# Mutating a nanobody against a Hymenobacter NIPSNAP domain-containing protein

The starting design is a 126-residue nanobody aimed at a NIPSNAP domain-containing protein from Hymenobacter. All structures and effects here come from computation, not experiment. Numbering is sequential along each chain rather than following an antibody scheme.

Target sequence: MLAYSTFQTLSAAEQQAYVKTWGIFMVTRPVGSFIVDLYFLEAGYYCEVWRQLPSTSVAFLRPFTEQAGLYPYLALINLPQDMLA

Starting design: QVQLVESGGGPVEAGGSLRLSCAASGRTDGILLMAWFRQAPGKEREFLSVLLFRLNSISIADSVKGRFTMSRDPAKITVYLQMNGLKPEDTAVYYCAARSRSQRRRIPGGSLFGDWGQGTQVTVSS

Backbone model:
């Protein structure tokens, strides 16, 4: 598994291929006209893949290690009653 | 499938301490994250802490940093929330949550955490 510092040296195309192969999908969130997929990399970092709707082509990636990067996803918490609907 | 059971809640006086535990059972070897949340009456659920199991990486929400700490049992899939200096505004139902490697991607707009406990009530009197 690539360390975060090494991952950051990759080109955008290389990062995209690496995340596709080795990333663990976590969750999806919509942001305006984008769909954002969050992946976890087992070396201890995350990467968002931002896709433009309606084409779903990749617009950019946003890697991060800091917990603040998770905050948008913490608001997507479903309580047990949400799962019953 | 992961089952989560919280325990250790109850009444406590302001300034007191409680230790919550969350025991995981079932298919626990795939757990990536375990987290604590709370929800007070009439309020939105609030993130408190998260543990990344593979690296033993713990993060605590700023609102409770210095008073709450998260830990794990080194031998079991059990996490704890130590709560010190409790205040009446800490009154809430406290929830444990888990994210597994095997969580299905089909859940549209789904939560980061796929498994939840039923919650344990903490009531802090002044």
């Amino acid at each position: 598994m690539l360390a975060y510092s090494t991952f950051q040296t990759l080109s955008a195309a290389e990062q995209q291929a690496y995340v596709k192969t080795w990333g663990i999908f976590m969750v999806t969130r919509p942001v305006g006209s984008f769909i954002v997929d969050l992946y976890f990399l087992e070396a201890g970092y995350y990467c968002e893949v931002w896709r433009q709707l309606p084409s779903t082509s990749v617009a950019f990636l946003r890697p991060f290690t800091e917990q603040a990067g998770l905050y948008p996803y913490l608001a997507l918490i479903n309580l047990p009653q949400d799962m019953l609907a | 499938q992961v089952q989560l059971v919280e325990s250790g809640g109850g009444p406590v006086e302001a300034g007191g301490s409680l230790r919550l535990s969350c025991a995981a059972s079932g298919r626990t070897d795939g757990i990536l994250l375990m987290a604590w949340f709370r929800q007070a009456p009439g309020k939105e659920r609030e993130f408190l802490s998260v543990l990344l199991f593979r690296l033993n990486s713990i993060s605590i929400a700023d609102s409770v940093k210095g008073r709450f700490t998260m830990s794990r049992d080194p031998a079991k899939i059990t996490v704890y929330l130590q709560m010190n200096g409790l205040k009446p505004e800490d009154t809430a139902v406290y929830y444990c949550a888990a994210r597994s490697r095997s969580q299905r991607r089909r859940i549209p707009g789904g939560s980061l955490f796929g498994d939840w406990g039923q919650g344990t009530q903490v009531t802090v009197s002044s």

The binder sits across the target's strands and neighbouring helices. Its L32 and L33 (CDR1) and R99 (CDR3) gather around target M26, and R99 hydrogen bonds to the backbone of target F25 and M26. Binder R54 and R101 form salt bridges with target E42, while binder F47, F113 and W116 cover the helical patch at target L74 and I77.

## Round 1: L32F

Binder L32, in CDR1, rests against target M26. With L32F, the binder is predicted to bind more tightly, and this becomes the parent sequence, the design that further mutations build on.

F32 keeps M26 and also reaches target F40, probably because its ring spans more of this nonpolar surface. Elsewhere, binder S59 gains a hydrogen bond to target Y71.

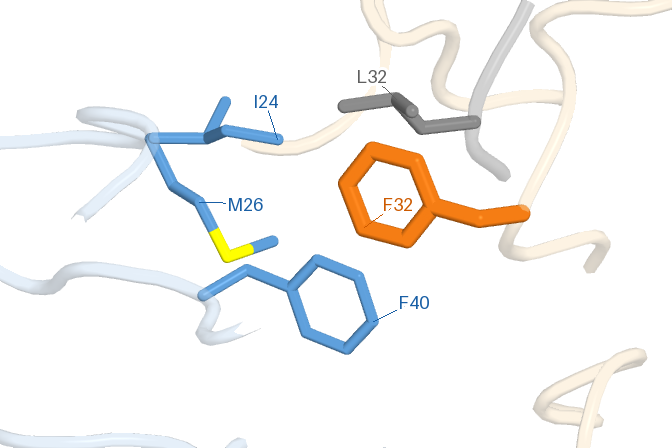
L32F beside target I24, M26 and F40, with the old side chain gray, the new one orange and target residues blue. In every panel, a dashed line is a polar contact in that particular model; the text goes by what most predictions agree on, which may be fewer bonds.

## Round 2: L52I

Binder L52, in CDR2, contacts target F40, G44 and Q67. The computed call for L52I is that binding is sharply down, so the parent sequence stays.

The variant has no reliable pose. Isoleucine matches leucine in size but branches next to the backbone, a shape that may not fit here.

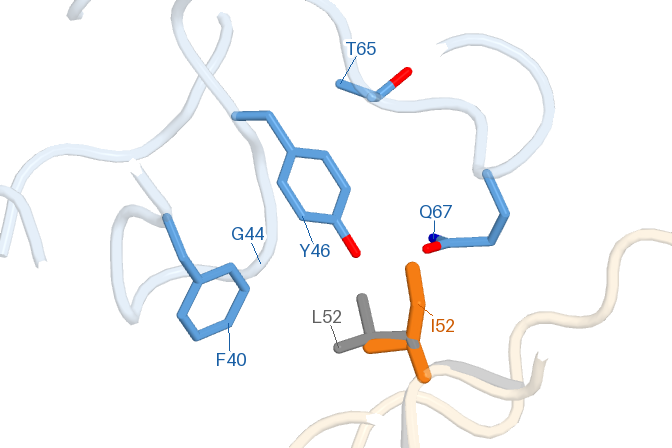
L52I, overlaid on the parent's pose, near target F40, G44, Y46 and Q67.

## Round 3: V50E

Binder V50, also in CDR2, only grazes target Q67 and L70. After V50E, the binder is expected to hold on far more loosely than the parent sequence, and the mutation is dropped.

No placement is convincing. Burying a negative charge near L70 could be costly.

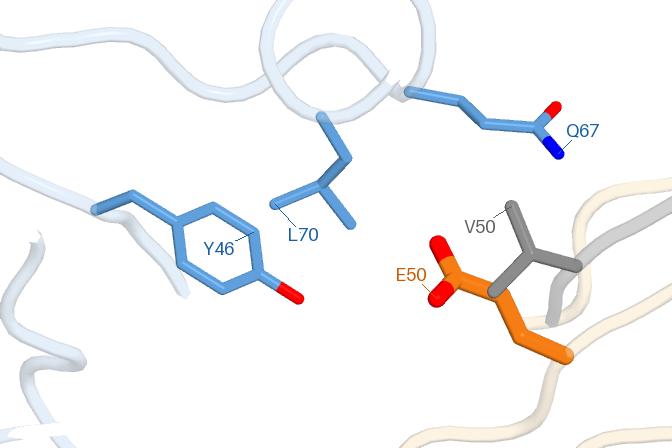
V50E near target Y46, Q67 and L70.

## Round 4: G110V

Binder G110, in CDR3, makes marginal contact with target V27. Modelling G110V suggests much poorer binding, so glycine stays.

The complex is too uncertain to read. The loop may need glycine's backbone freedom or lack room for a side chain.

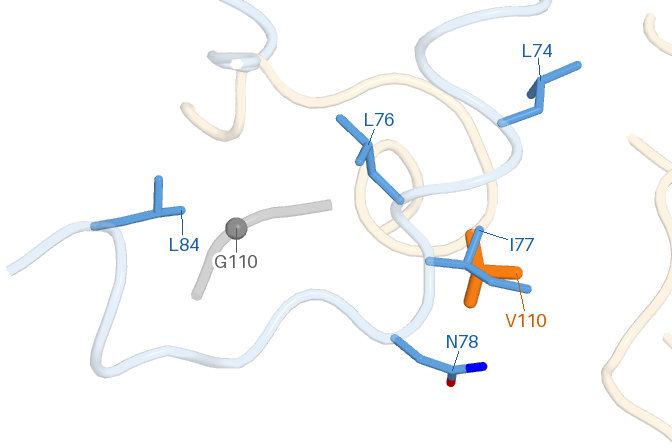
G110V, overlaid on the parent's pose, with target L74, L76, I77, N78 and L84.

## Round 5: L112Y

Binder L112, in CDR3, lies against target M26, L70 and L74. In the L112Y variant, the predicted association is far weaker than in the parent sequence, which is kept.

No dependable pose emerges. A rigid ring with a hydroxyl may fit poorly among these nonpolar side chains.

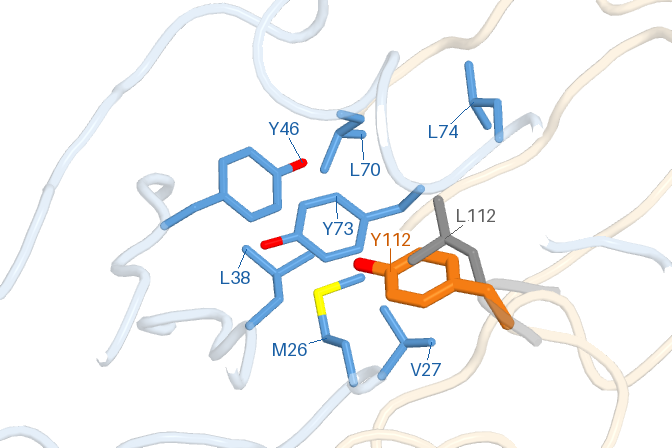
L112Y, overlaid on the parent's pose, among target M26, L70, Y73 and L74.

## Round 6: R99F

Binder R99 touches target M26 and hydrogen bonds to the backbone of F25 and M26. With R99F, the model has the binder binding less avidly, so arginine stays.

F99 contacts target I24, M26 and F40, while binder F32 loses M26. The ring cannot replace arginine's hydrogen bonds, and the added packing apparently does not compensate.

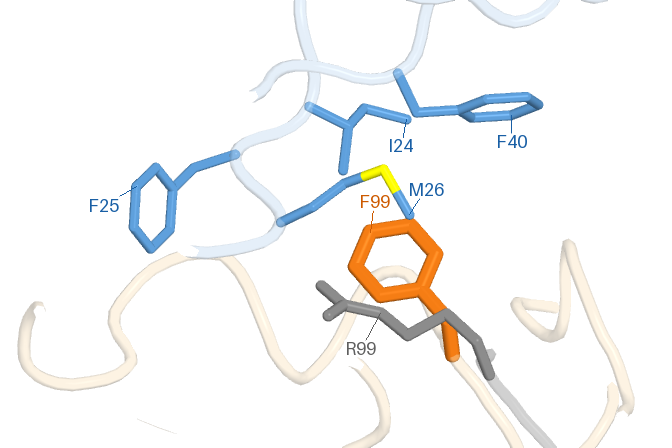
R99F beside target I24, F25, M26 and F40.

## Round 7: L33A

Binder L33, in CDR1, leans on target L70 in the parent sequence. The L33A variant is predicted to bind far more loosely and is set aside.

Its position on the target is unresolved. Alanine may leave a gap or give the binder's own loops less support.

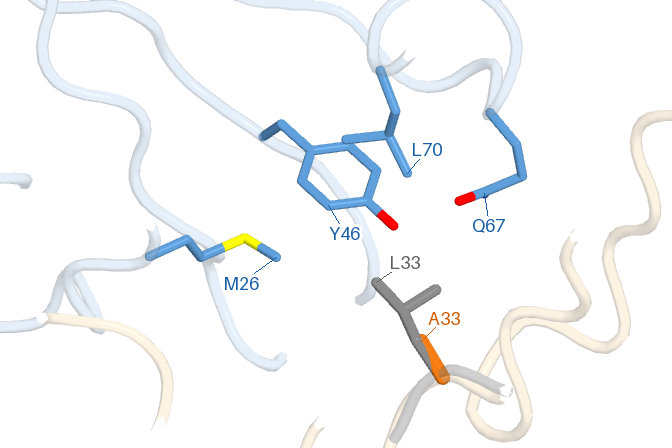
L33A, overlaid on the parent's pose, near target M26, Y46, Q67 and L70.

## Round 8: L112V

This mutation shortens binder L112, the side chain touching target M26, L70 and L74. The computed call for L112V is that binding is steeply down, so leucine remains.

There is no trustworthy pose. Since larger and smaller replacements both fare badly, leucine's particular length and shape seem to matter.

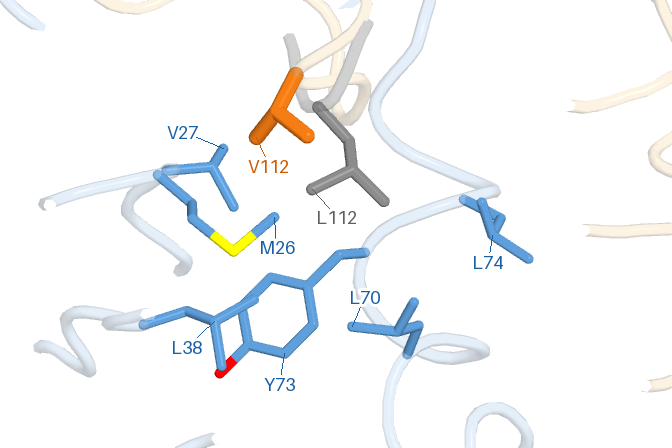
L112V, overlaid on the parent's pose, among target M26, L70, Y73 and L74.

## Round 9: L55T

Binder L55, in CDR2, sits against target G44. After L55T, the binder is expected to hold on far more tightly, and this becomes the parent sequence.

T55 only brushes target A43 and G44, and binder F113 gains contact with target I77. These changes hardly explain so large an effect. A small polar residue may suit this probably exposed spot.

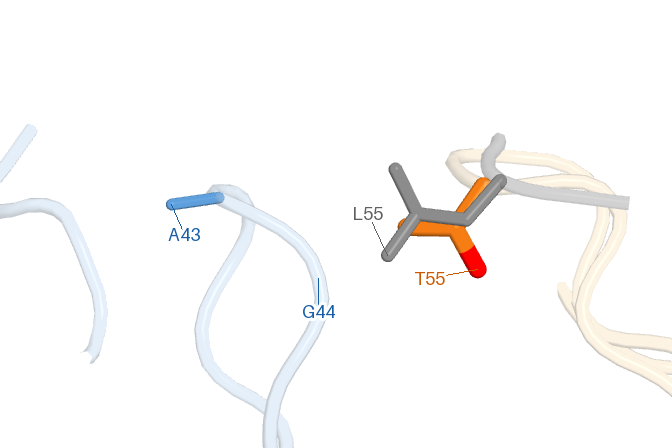
L55T beside target A43 and G44.

## Round 10: F32Y

Binder F32 bridges target M26 and F40. Modelling F32Y suggests much poorer binding, so phenylalanine stays.

The variant cannot be placed with confidence. Its added hydroxyl may crowd the site or be buried without a partner.

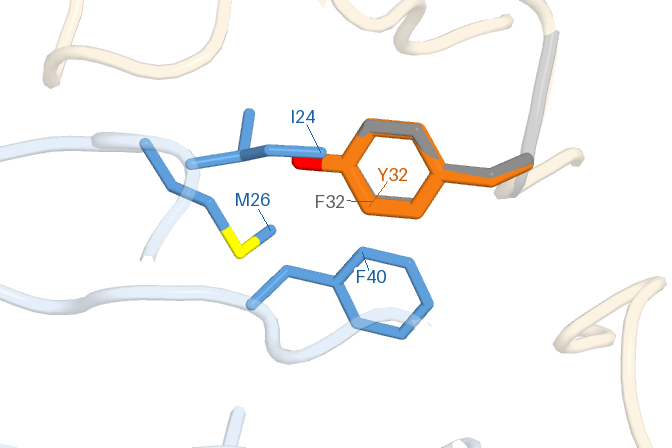
F32Y, overlaid on the parent's pose, near target I24, M26 and F40.

## Round 11: F32N

Asparagine now replaces the binder ring that contacts target M26 and F40. In the F32N variant, the predicted association is far weaker, and the parent sequence stands.

The pose is again doubtful. Together, the residues tried at position 32 suggest a preference for a large, wholly nonpolar side chain.

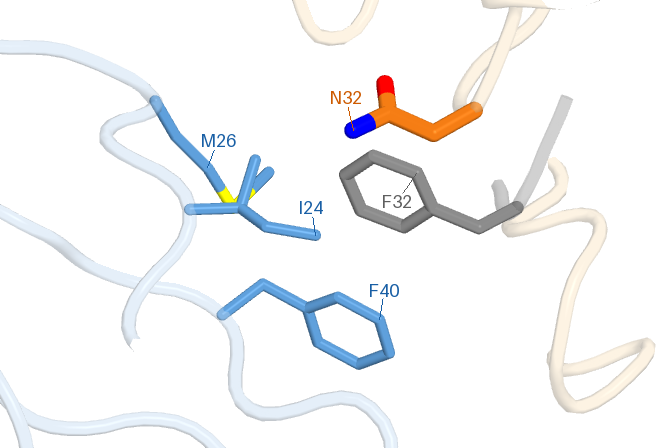
F32N near target I24, M26 and F40.

## Round 12: S59L

Binder S59, in CDR2, touches target Q67 and Y71 and hydrogen bonds to Y71. With S59L, the binder is predicted to bind about as before, and the mutation is not adopted.

L59 contacts target Q67 and A68 but gives up Y71, and binder L33 loses target L70. New packing may roughly offset these losses.

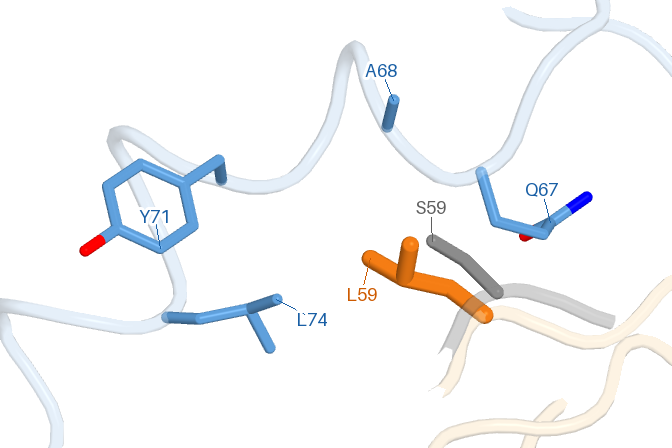
S59L beside target Q67, A68, Y71 and L74.

## Round 13: F113I

Binder F113, in CDR3, covers target I77. The F113I variant is predicted to bind far more loosely, so the ring stays.

No clear pose is available. Isoleucine is also hydrophobic, so the ring's size or flat shape may be what counts.

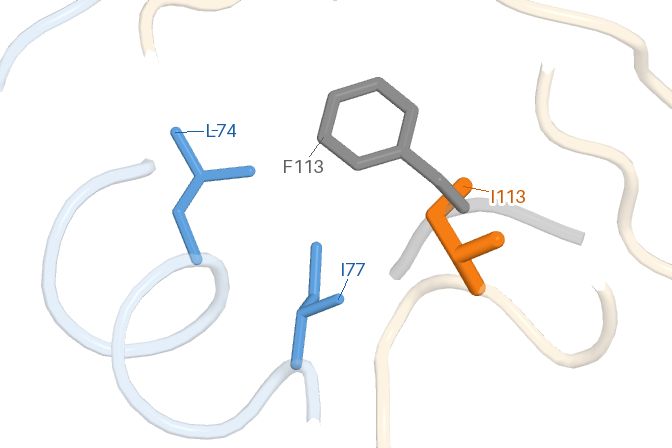
F113I near target L74 and I77.

## Round 14: T55I

Binder T55 lightly touches target A43 and G44. The computed call for T55I is that binding is far down, and threonine is retained.

I55 makes the same slight contacts, while binder L33 loses target L70 and binder R106 loses target F25. Threonine outperforms both leucine and isoleucine, which points to small size or polarity, though the local contacts do not establish why.

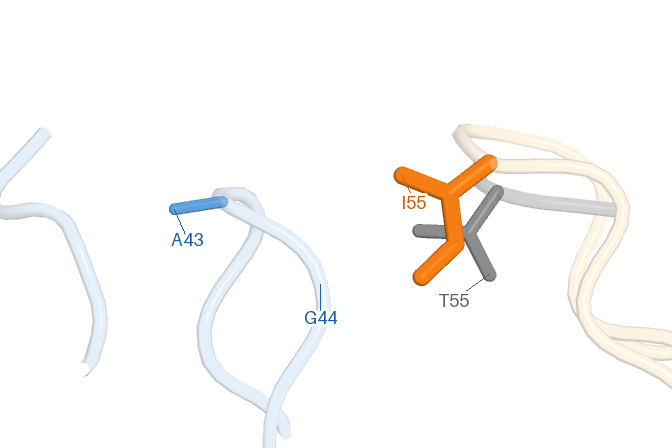
T55I beside target A43 and G44.

## Round 15: S59V

Valine replaces binder S59, which contacts target Q67 and hydrogen bonds to Y71. After S59V, the binder is expected to hold on far more loosely, so serine stays.

V59 touches target Q67, A68 and Y71. Leucine also gives up the Y71 hydrogen bond and the L33 contact, so those losses alone are an unlikely explanation. Here binder S57 additionally loses its hydrogen bond to target Q67, perhaps disturbed by valine's branching near the backbone.

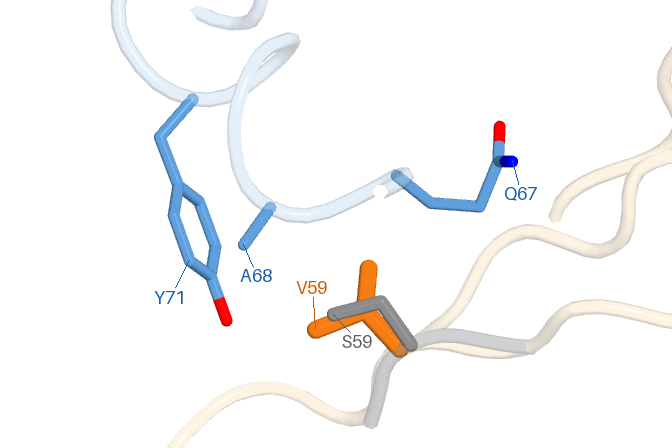
S59V beside target Q67, A68 and Y71.

## Round 16: L52N

Binder L52 lies against target F40, G44 and Q67. Modelling L52N suggests better binding, and the variant becomes the parent sequence.

N52 still contacts Q67 and hydrogen bonds to target Y46, Q67 and the G44 backbone. Binder R54 takes up contact with F40 but loses its hydrogen bond to the E42 backbone. Unlike isoleucine, asparagine branches where leucine does, so it probably preserves the fit while satisfying nearby polar groups.

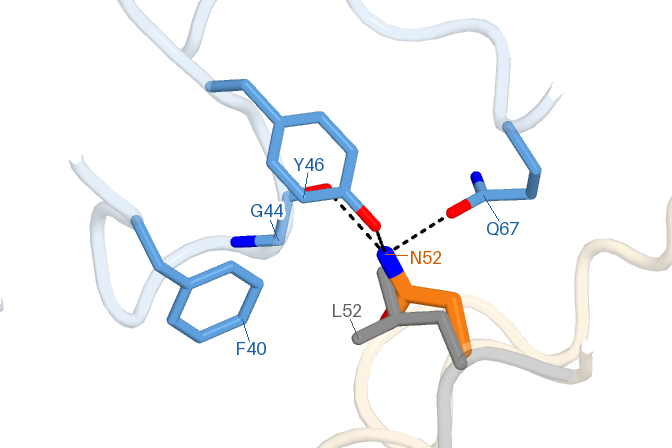
L52N among target F40, G44, Y46 and Q67.

## Round 17: I107A

Binder I107, in CDR3, just reaches target Q81 and L84. In the I107A variant, the predicted association is about as strong as in the parent sequence, which is kept.

A107 contacts Q81. The larger side chain seems to contribute little here.

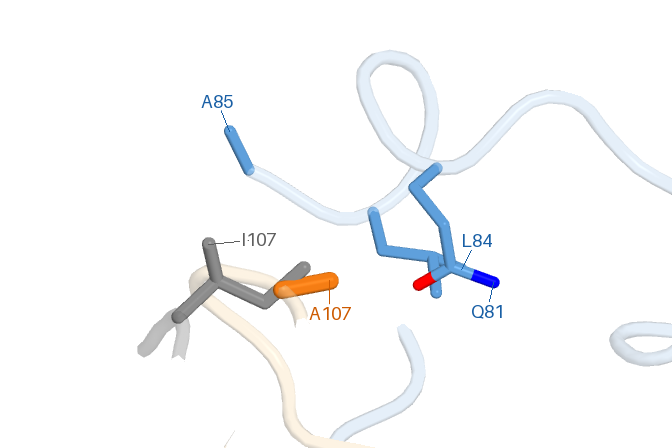
I107A near target Q81, L84 and A85.

## The best design

The best design carries L32F, L52N and L55T. It has a confidently modelled interface and is predicted to bind far better than the starting design.

Final sequence: QVQLVESGGGPVEAGGSLRLSCAASGRTDGIFLMAWFRQAPGKEREFLSVLNFRTNSISIADSVKGRFTMSRDPAKITVYLQMNGLKPEDTAVYYCAARSRSQRRRIPGGSLFGDWGQGTQVTVSS

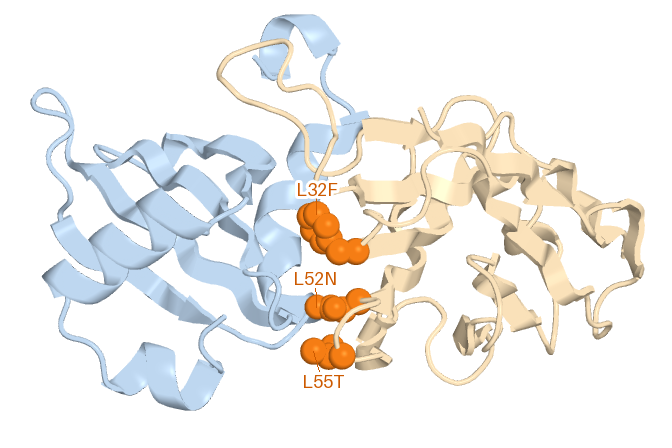
The final complex, with the target pale blue, the binder pale orange and side chains that differ from the start as orange spheres.

## What this target wants

On the target's strands, the predictions favor phenylalanine at binder position 32, spanning M26 and F40, and arginine at 99, hydrogen bonding to the backbone of F25 and M26. Binder R54 and R101 pair with target E42 in the final model, though neither is mutated here.

In CDR2, they favor asparagine at 52 for hydrogen bonds to target G44, Y46 and Q67, and small, polar threonine at 55. Position 59, facing target Q67, accepts serine or leucine.

Along the target's helices, binder F37, F47, L112 and W116 supply nonpolar contacts. The predictions also favor keeping L33, G110 and F113, although none makes a prominent contact in the final model, whereas position 107 tolerates alanine.

They disfavor tyrosine or asparagine at 32, glutamate at 50, phenylalanine at 99, isoleucine at 52, 55 or 113, valine at 59, 110 or 112, tyrosine at 112 and alanine at 33. Overall, they favor close-fitting nonpolar side chains on the hydrophobic patches and hydrogen-bonding groups where the target offers polar partners.